Engineer: The target is a DUF5615 domain-containing protein from a Chloroflexota bacterium.

Target sequence: MRRRPGRDRARLPGSSACIGLGQVRFLVDFNVGRAVADYLRQAGHDTVFVGDADPCMSDVEILLWAVREHRIVVTMDTDFGELVYHSGYPHSRVLLLRMPGARREMKIHIVGWILEHHAGDLPGHFCVFDAGVLRIR

Starting minibinder: NNSVDEEYEEFVIEFLKYILKTLRREYRKHKFDRKKTRILKKLARKLYRYARRKGFNDPRITELFDEIMKVVEKLEKMQ

Here is the predicted structure of the unmutated complex.
């Protein structure tokens, strides 16, 4: 997997405790699945899953929710990922998983690898996992 | 109306302002990016439809949306 430098290490606020990679908050789109959201929560990240709120939530509602709560949008929908990125919200944050047909276990494995090696690159970036490569834009 | 809806109405307005500013800059500089323009047009339409569905009544929403569509038309004719 390919890594792109150019991001400062993740800052932790003056917390007396550090739980893994700490401060990254997620909004997991319905097409990614509950298992990925559950994994992110177990890894210590504040995570919401669209399916728990409204499985039919519109793209705009997901965008507005992510903006309001400063969450990285995790999605498998390329058009939606581009829409969030181009929205112009400062520090728009997307993790796009281009993994057609991937089972939940593979998605969890890749998200786990991304967190382990690239968590500091996710805030403020459009990150795309495609064909075994993570690209950071 | 609840406080979340009031925040969302203001976010819609801020997104529409950003879209309009971005598209006007592209037009002035003759730097037409077809993919970006398509995405911003789609986003503006989705924001407008959402605002209508939620009953957001701020007149800036319609005014901004109309201006966005005018600039998009001009950009599309530049090809």
């Amino acid at each position: 997997m390919r890594r792109r430098p150019g991001r400062d290490r993740a800052r932790l606020p003056g917390s007396s405790a550090c739980i893994g990679l700490g401060q990254v908050r997620f909004l997991v789109d319905f097409n990614v699945g509950r298992a990925v959201a559950d994994y992110l929560r177990q890894a210590g990240h504040d995570t919401v899953f669209v399916g728990d709120a409204d499985p039919c939530m519109s793209d705009v509602e997901i965008l507005l929710w992510a903006v309001r709560e400063h969450r990285i949008v995790v999605t498998m929908d390329t058009d939606f990922g581009e829409l969030v990125y181009h929205s112009g919200y400062p520090h728009s944050r997307v993790l796009l998983l281009r993994m057609p047909g991937a089972r939940r276990e593979m998605k969890i494995h890749i998200v786990g690898w991304i967190l382990e090696h690239h968590a500091g690159d996710l805030p403020g970036h459009f990150c795309v996992f495609d064909a075994g490569v993570l690209r950071i834009r | 109306n609840n406080s979340v809806d009031e925040e969302y109405e203001e976010f819609v307005i801020e997104f529409l302002k950003y879209i309009l500013k971005t598209l006007r800059r592209e037009y002035r500089k003759h730097k037409f990016d077809r993919k970006k323009t398509r995405i911003l047009k789609k986003l503006a339409r989705k924001l407008y439809r959402y605002a209508r569905r939620k009953g957001f009544n701020d007149p800036r929403i319609t005014e901004l949306f109309d201006e966005i569509m005018k600039v998009v038309e001009k950009l599309e004719k530049m090809q």

Analyst: All structures and outcomes here come from comparing computed predictions, not from measurements.

Engineer: What happens to binding with Leu43→Ser and Arg53→Ile in the binder's second helix? Leu43 rests against the target's Leu83 and Ser87, while Arg53 grazes its Ser58 and Glu61.

Analyst: Predicted binding decreases sharply, so the starting design stays. Ser43 still reaches target Leu83 but loses Ser87, and Ile53 makes no lasting contact. A small polar serine probably replaces leucine's packing poorly, though either mutation could contribute.

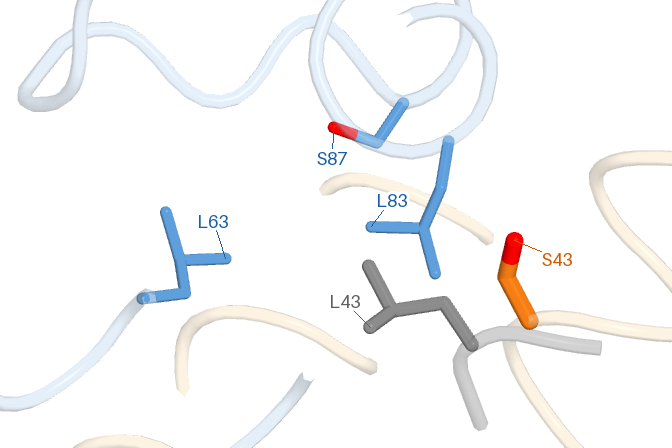
Leu43→Ser beside target Leu63, Leu83 and Ser87, with the old side chain gray, the new one orange and target residues blue. Dashes in these pictures mark polar contacts in a single prediction; the description keeps to bonds found in a majority of the models.

Engineer: How do you rate Phe11→Ile with Ile39→Tyr? Phe11, in the first helix, lies against target Leu64, Val67 and Arg68. Ile39, in the second, meets target Glu82 and His86.

Analyst: Beneficial, the predictions say, and this becomes the best design so far. Ile11 keeps the same partners. Tyr39 does too, while adding contact with target Leu83 and a hydrogen bond to Asp79. The ring's greater reach may explain the gain, but this variant doesn't separate the two mutations.

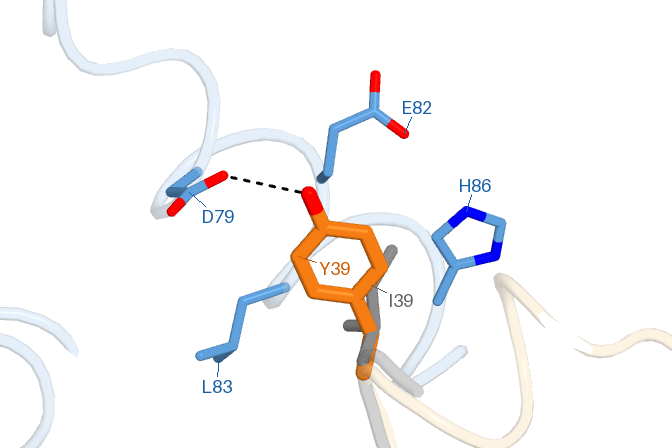
Ile39→Tyr with target Asp79, Glu82, Leu83 and His86.

Engineer: Does adding Phe15→Met and Lys35→Arg make a stronger binder? Phe15, in the first helix, touches target Leu63, Val67, Ser87 and Tyr89. Lys35, in the second, only brushes target Glu82 and His86.

Analyst: No, it's predicted to bind about as well, and neither is kept. Met15 loses target Ser87 but retains the hydrophobic partners, and Arg35 forms a salt bridge with target Glu82. The effects may be small, or they may cancel.

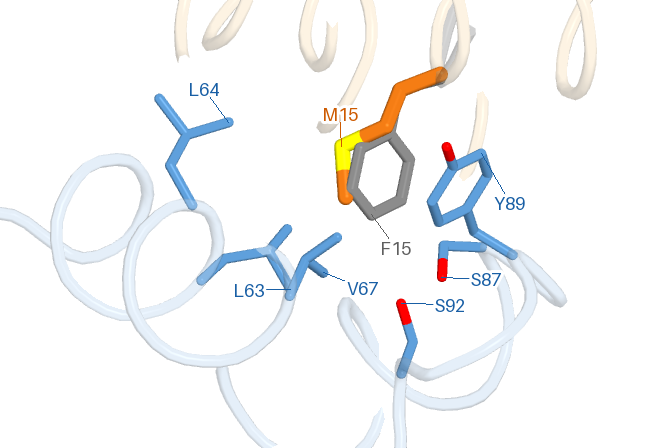
Phe15→Met among target Leu63, Val67, Ser87 and Tyr89.

Engineer: Do Lys35→Leu and Tyr39→Trp weaken or strengthen the grip? Lys35 sits at the fringe of target Glu82 and His86. Tyr39 contacts both, plus Leu83, and hydrogen-bonds to target Asp79.

Analyst: Neither. The modelled grip is essentially unchanged, so the pair is left out. Leu35 leans on target His86, and Trp39 covers the same patch as tyrosine without the hydrogen bond. That suggests another aromatic ring can serve here.

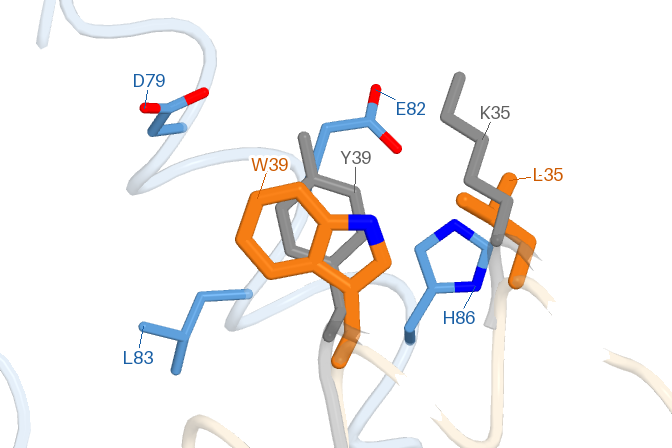
Tyr39→Trp and Lys35→Leu near target Asp79, Glu82, Leu83 and His86.

Engineer: Do Glu7→Ala and Tyr50→Arg improve or worsen binding? Glu7, in the first helix, forms a salt bridge with target Arg68. Tyr50, in the second, covers target Val60, Glu61 and Leu64.

Analyst: They greatly worsen predicted binding and are dropped. No reliable bound arrangement emerges, so the new contacts are unknown. Losing the salt bridge, putting a charge against hydrophobic residues, or both could be responsible.

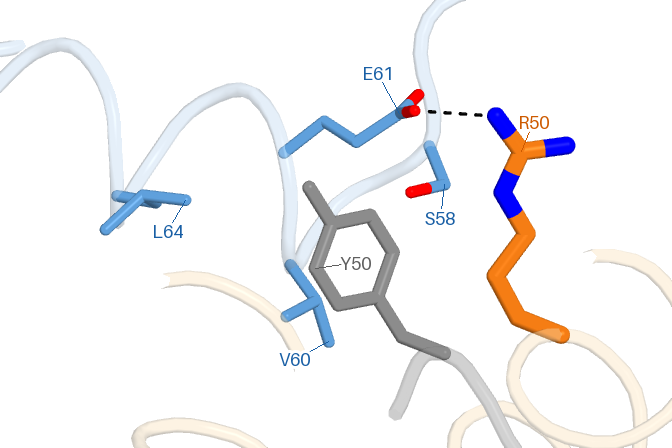
Tyr50→Arg with target Val60, Glu61 and Leu64.

Engineer: What happens with Val4→Arg and Phe15→His? Val4, early in the first helix, touches target Arg68, and Phe15 sits among target Leu63, Val67, Ser87 and Tyr89.

Analyst: Computed binding stays put, as does the best design so far. Arg4 still touches target Arg68 despite their like charges, and His15 loses only Leu63. Histidine's ring may preserve enough packing, and the repulsion has no evident net cost.

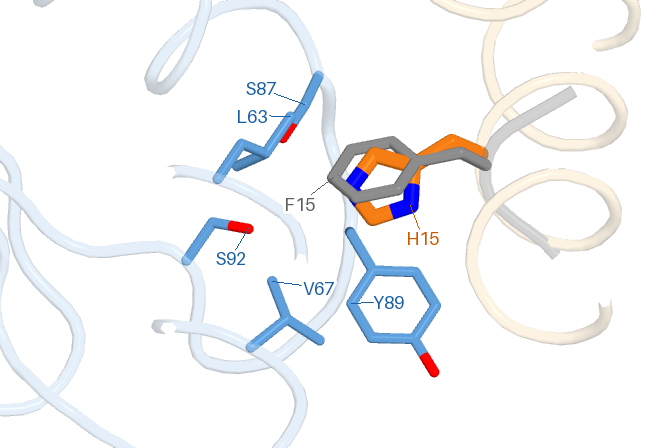
Phe15→His beside target Leu63, Val67, Ser87 and Tyr89.

Engineer: Rate Leu43→Gln with Leu47→Arg. Leu43 contacts target Leu83 and Ser87, and Leu47, a helical turn along, lightly touches target Val60 and Leu64.

Analyst: Very harmful, according to the prediction, so both leucines stay. The binder has no dependable placement on the target. These positions face a largely hydrophobic surface, where burying polar or charged groups is probably costly.

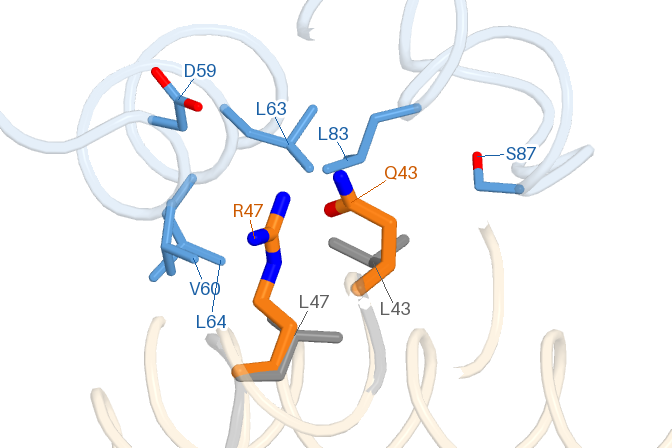
Leu43→Gln and Leu47→Arg, overlaid on the earlier design's pose, near target Val60, Leu64, Leu83 and Ser87.

Engineer: Is the variant with Lys42→Tyr and Lys46→Trp, both in the second helix, a stronger binder? Lys42 has a salt bridge to target Asp79 and touches Leu83. Lys46 lies along target Val60 and Leu83.

Analyst: No, it's predicted to be much weaker, and is discarded. Tyr42 has no stable contact, while Trp46 meets target Asp59 and Val60 but not Leu83. Lysines may suit this area because their flexible stems can cover leucine while their charges complement the nearby aspartates.

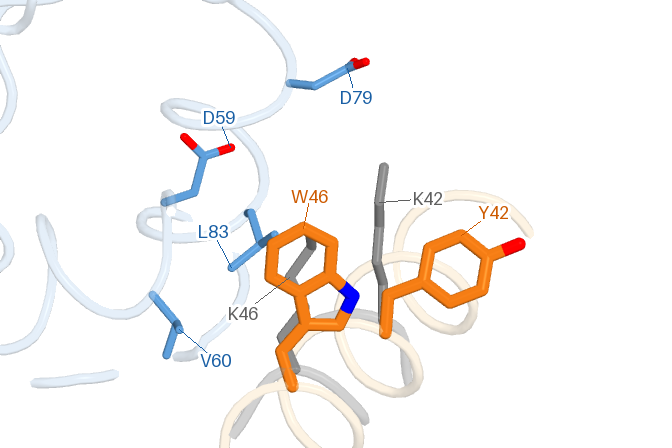
Lys46→Trp and Lys42→Tyr with target Asp59, Val60, Asp79 and Leu83.

Engineer: Would Lys35→Arg and Lys36→Arg loosen or tighten the grip? Lys35 skims target Glu82 and His86, and its neighbour Lys36 rests on that histidine.

Analyst: The expected grip hardly changes, so the lysines remain. Arg35 forms a salt bridge with target Glu82, and Arg36 stays against His86. A charge pair at the rim may add little because water competes for both partners.

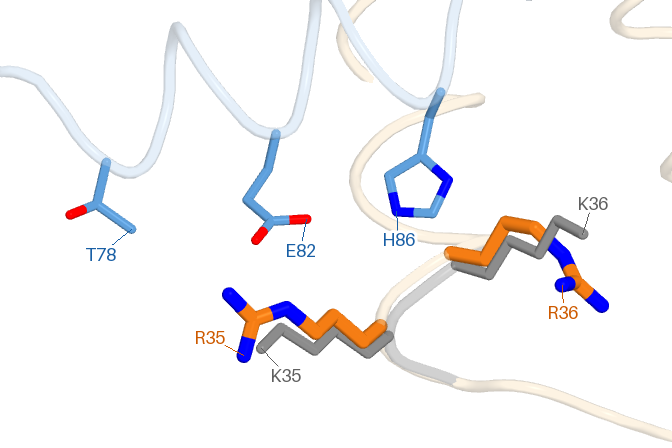
Lys35→Arg and Lys36→Arg near target Thr78, Glu82 and His86.

Engineer: Can you tell me whether Tyr39→Phe with Leu47→Pro improves or worsens binding? Tyr39 hydrogen-bonds to target Asp79 and covers Glu82, Leu83 and His86. Leu47 just reaches target Val60 and Leu64.

Analyst: It worsens modelled binding severely and isn't kept. The complex is too uncertain to show contacts. Proline tends to disrupt helices, which makes it the likelier cause, though phenylalanine also lacks the hydroxyl for that hydrogen bond.

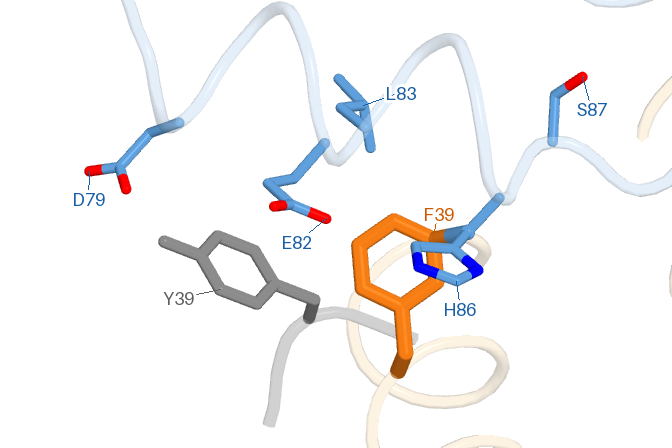
Tyr39→Phe beside target Asp79, Glu82, Leu83 and His86.

Engineer: Suppose Val4→Ser and Tyr8→Trp go into the first helix. Val4 touches target Arg68, and Tyr8 lies across target Leu64, Trp65 and Arg68. What happens to binding?

Analyst: It falls steeply in the prediction, so both are set aside. Ser4 makes no consistent contact. Trp8 keeps tyrosine's partners, but binder Ile11 loses target Leu64 and Val67, even as binder Lys46 and Leu47 gain contacts. The bulkier ring may shift how the helices sit, although serine could share the blame.

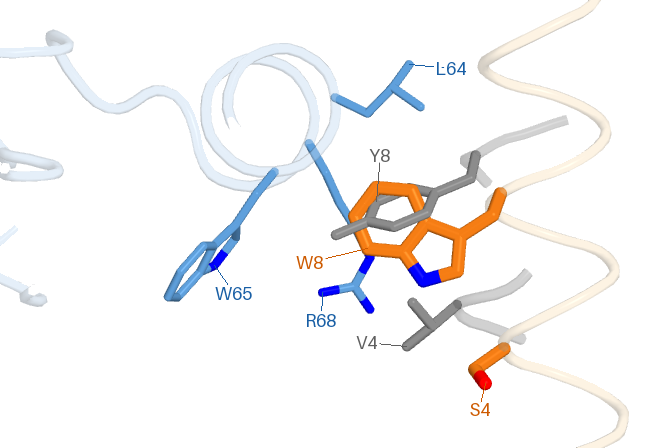
Tyr8→Trp and Val4→Ser with target Leu64, Trp65 and Arg68.

Engineer: How would you rate Glu14→Asp with Lys36→Gly? Glu14, in the first helix, contacts target Tyr89, and Lys36 contacts target His86.

Analyst: Most likely neutral, going by the prediction, and neither carries forward. Asp14 still meets target Tyr89, Gly36 scarcely reaches His86, and binder Tyr39 gains packing against target Asp79. The lysine's contact appears dispensable.

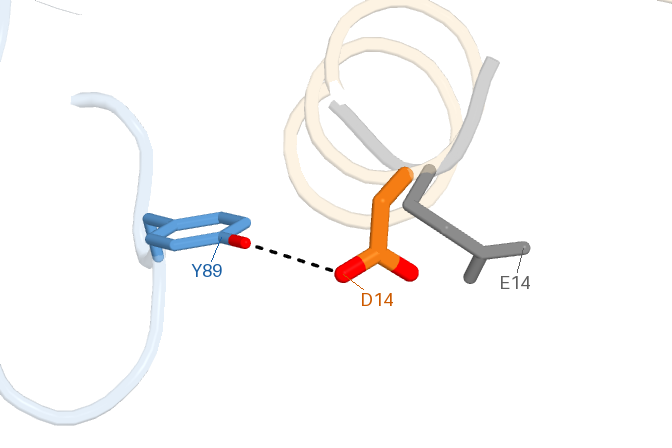
Glu14→Asp next to target Tyr89.

Engineer: Is a variant with Phe15→Met and Leu40→Asn stronger? Phe15 contacts target Leu63, Val67, Ser87 and Tyr89, and Leu40, in the second helix, also touches Ser87.

Analyst: Yes, it's predicted to be stronger, and becomes the best design so far. Met15 settles against target Leu63, Leu64 and Tyr89, while Asn40 hydrogen-bonds to the backbone of target His86. Met15 brings no gain when paired with Arg35, so the new hydrogen bond is a plausible explanation, but the two mutations may depend on each other.

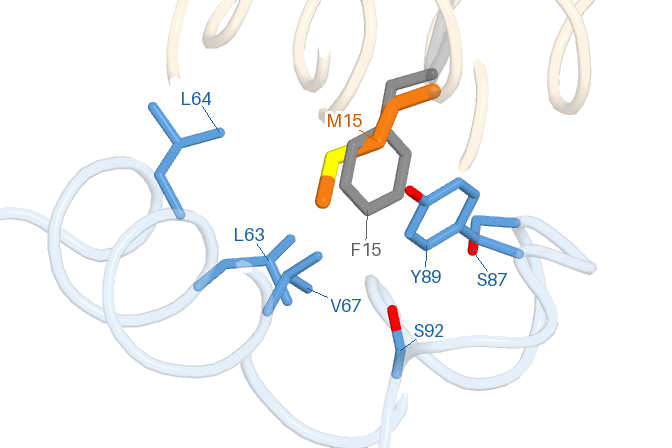
Phe15→Met among target Leu63, Leu64, Val67, Ser87 and Tyr89.

Engineer: On that design, do Tyr8→Ile and Val12→Ile weaken or strengthen the grip? Tyr8 spans target Leu64, Trp65 and Arg68, and Val12, a turn along, touches Leu64.

Analyst: Neither. The computed grip is about the same, and the pair isn't adopted. Ile8 keeps target Leu64 and Arg68 but loses Trp65, and Ile12 stays on Leu64. Binder position 8 seems able to do without a ring.

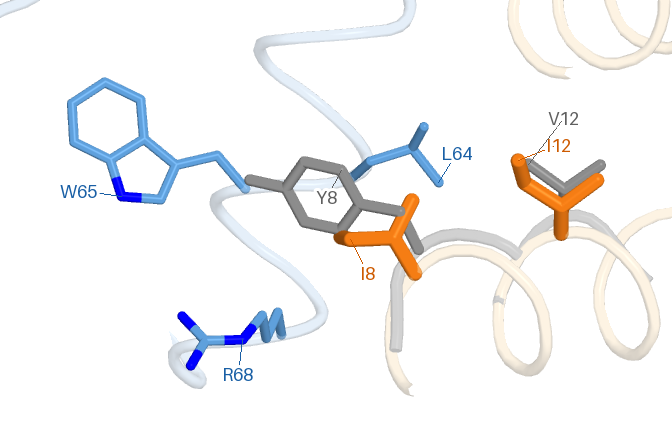
Tyr8→Ile and Val12→Ile near target Leu64, Trp65 and Arg68.

Engineer: Does Glu7→Asp with Leu43→Glu improve or worsen binding? Glu7 lies against target Arg68 in a salt bridge, and Leu43 rests on target Leu83.

Analyst: It makes predicted binding far worse and is rejected. No trustworthy bound structure results. Glutamate probably places a charge where hydrophobic packing is needed, and the shorter aspartate may reach the arginine less easily.

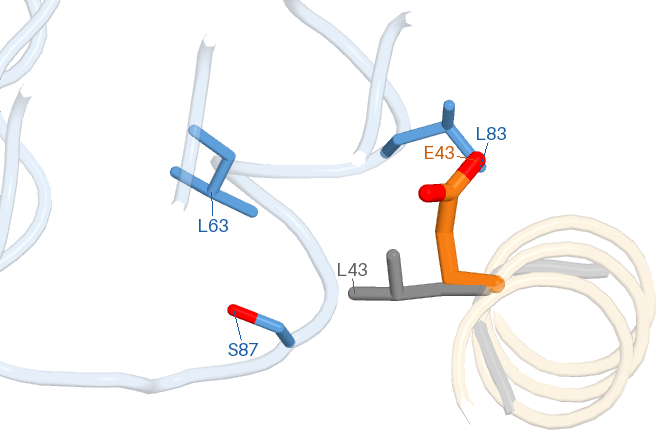
Leu43→Glu, overlaid on the earlier design's pose, with target Leu63, Leu83 and Ser87.

Engineer: What happens with Val4→Tyr and Tyr39→Ile? Val4 contacts target Arg68. Tyr39 covers target Glu82, Leu83 and His86 and hydrogen-bonds to Asp79.

Analyst: Binding is predicted to decrease, so neither is kept. Tyr4 still touches target Arg68, and Ile39 retains the packing partners but loses the hydrogen bond. Losing the ring or its hydroxyl could explain the drop, though Tyr4 may contribute.

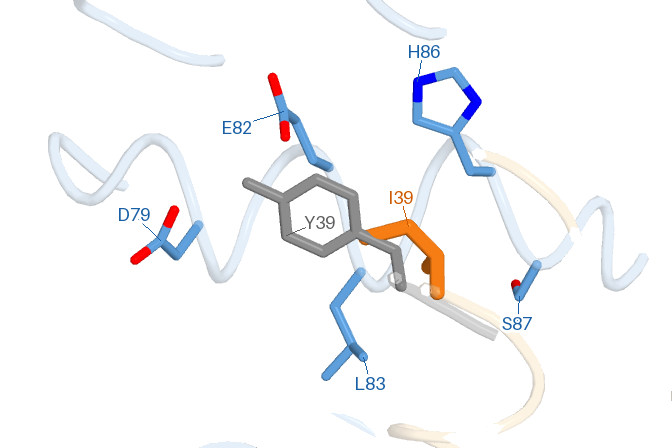
Tyr39→Ile beside target Asp79, Glu82, Leu83 and His86.

Engineer: Rate Tyr8→Thr with Tyr39→Phe. Tyr8 meets target Leu64, Trp65 and Arg68, while Tyr39 bonds to target Asp79 and lies over Glu82, Leu83 and His86.

Analyst: Neutral, as modelled, so the best design so far stands. Thr8 touches target Leu64 and hydrogen-bonds to Arg68, which loses its salt bridge with binder Glu7. Phe39 keeps the packing without the bond to target Asp79. As with tryptophan, the ring seems to matter more than the hydroxyl, unless Thr8 is compensating.

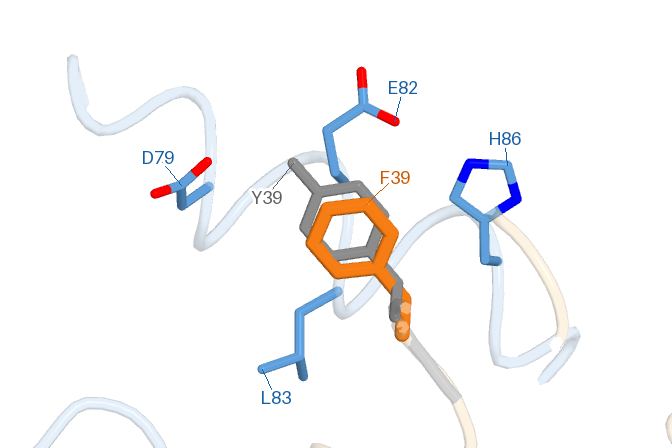
Tyr39→Phe with target Asp79, Glu82, Leu83 and His86.

Engineer: Which design is best overall?

Analyst: The one carrying Phe11→Ile, Phe15→Met, Ile39→Tyr and Leu40→Asn. It is predicted to bind better than the start, with a confidently modelled interface.

Final sequence: NNSVDEEYEEIVIEMLKYILKTLRREYRKHKFDRKKTRYNKKLARKLYRYARRKGFNDPRITELFDEIMKVVEKLEKMQ

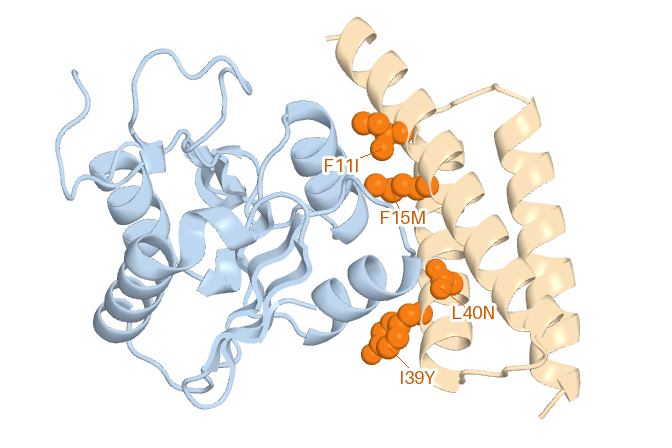
The final complex, with the target pale blue, the binder pale orange and side chains that differ from the start as orange spheres.

Engineer: What does this target want from a binder?

Analyst: The predictions favor hydrophobic coverage of its Val60, Leu63, Leu64, Val67, Leu83 and Tyr89. The binder supplies this through Ile11 and Met15 on the first helix, and Leu43, Leu47 and Tyr50 on the second. They also favor an aromatic ring at binder position 39, over target Glu82, Leu83 and His86, and, together with Met15, an asparagine at 40 that reaches the target's backbone.

Around that core, binder Glu7, Lys46 and Arg53 pair with target Arg68, Asp59 and Glu61, respectively. Binder positions 35 and 36 tolerate varied side chains, and position 8 accepts smaller ones.

Because the mutations come in pairs, individual blame is an inference. Still, the predictions argue against polar or charged residues at binder positions 43 and 47, proline within the second helix, and aromatics replacing both Lys42 and Lys46. They also disfavor Trp8 combined with Ser4, and giving up Glu7 and Tyr50 together.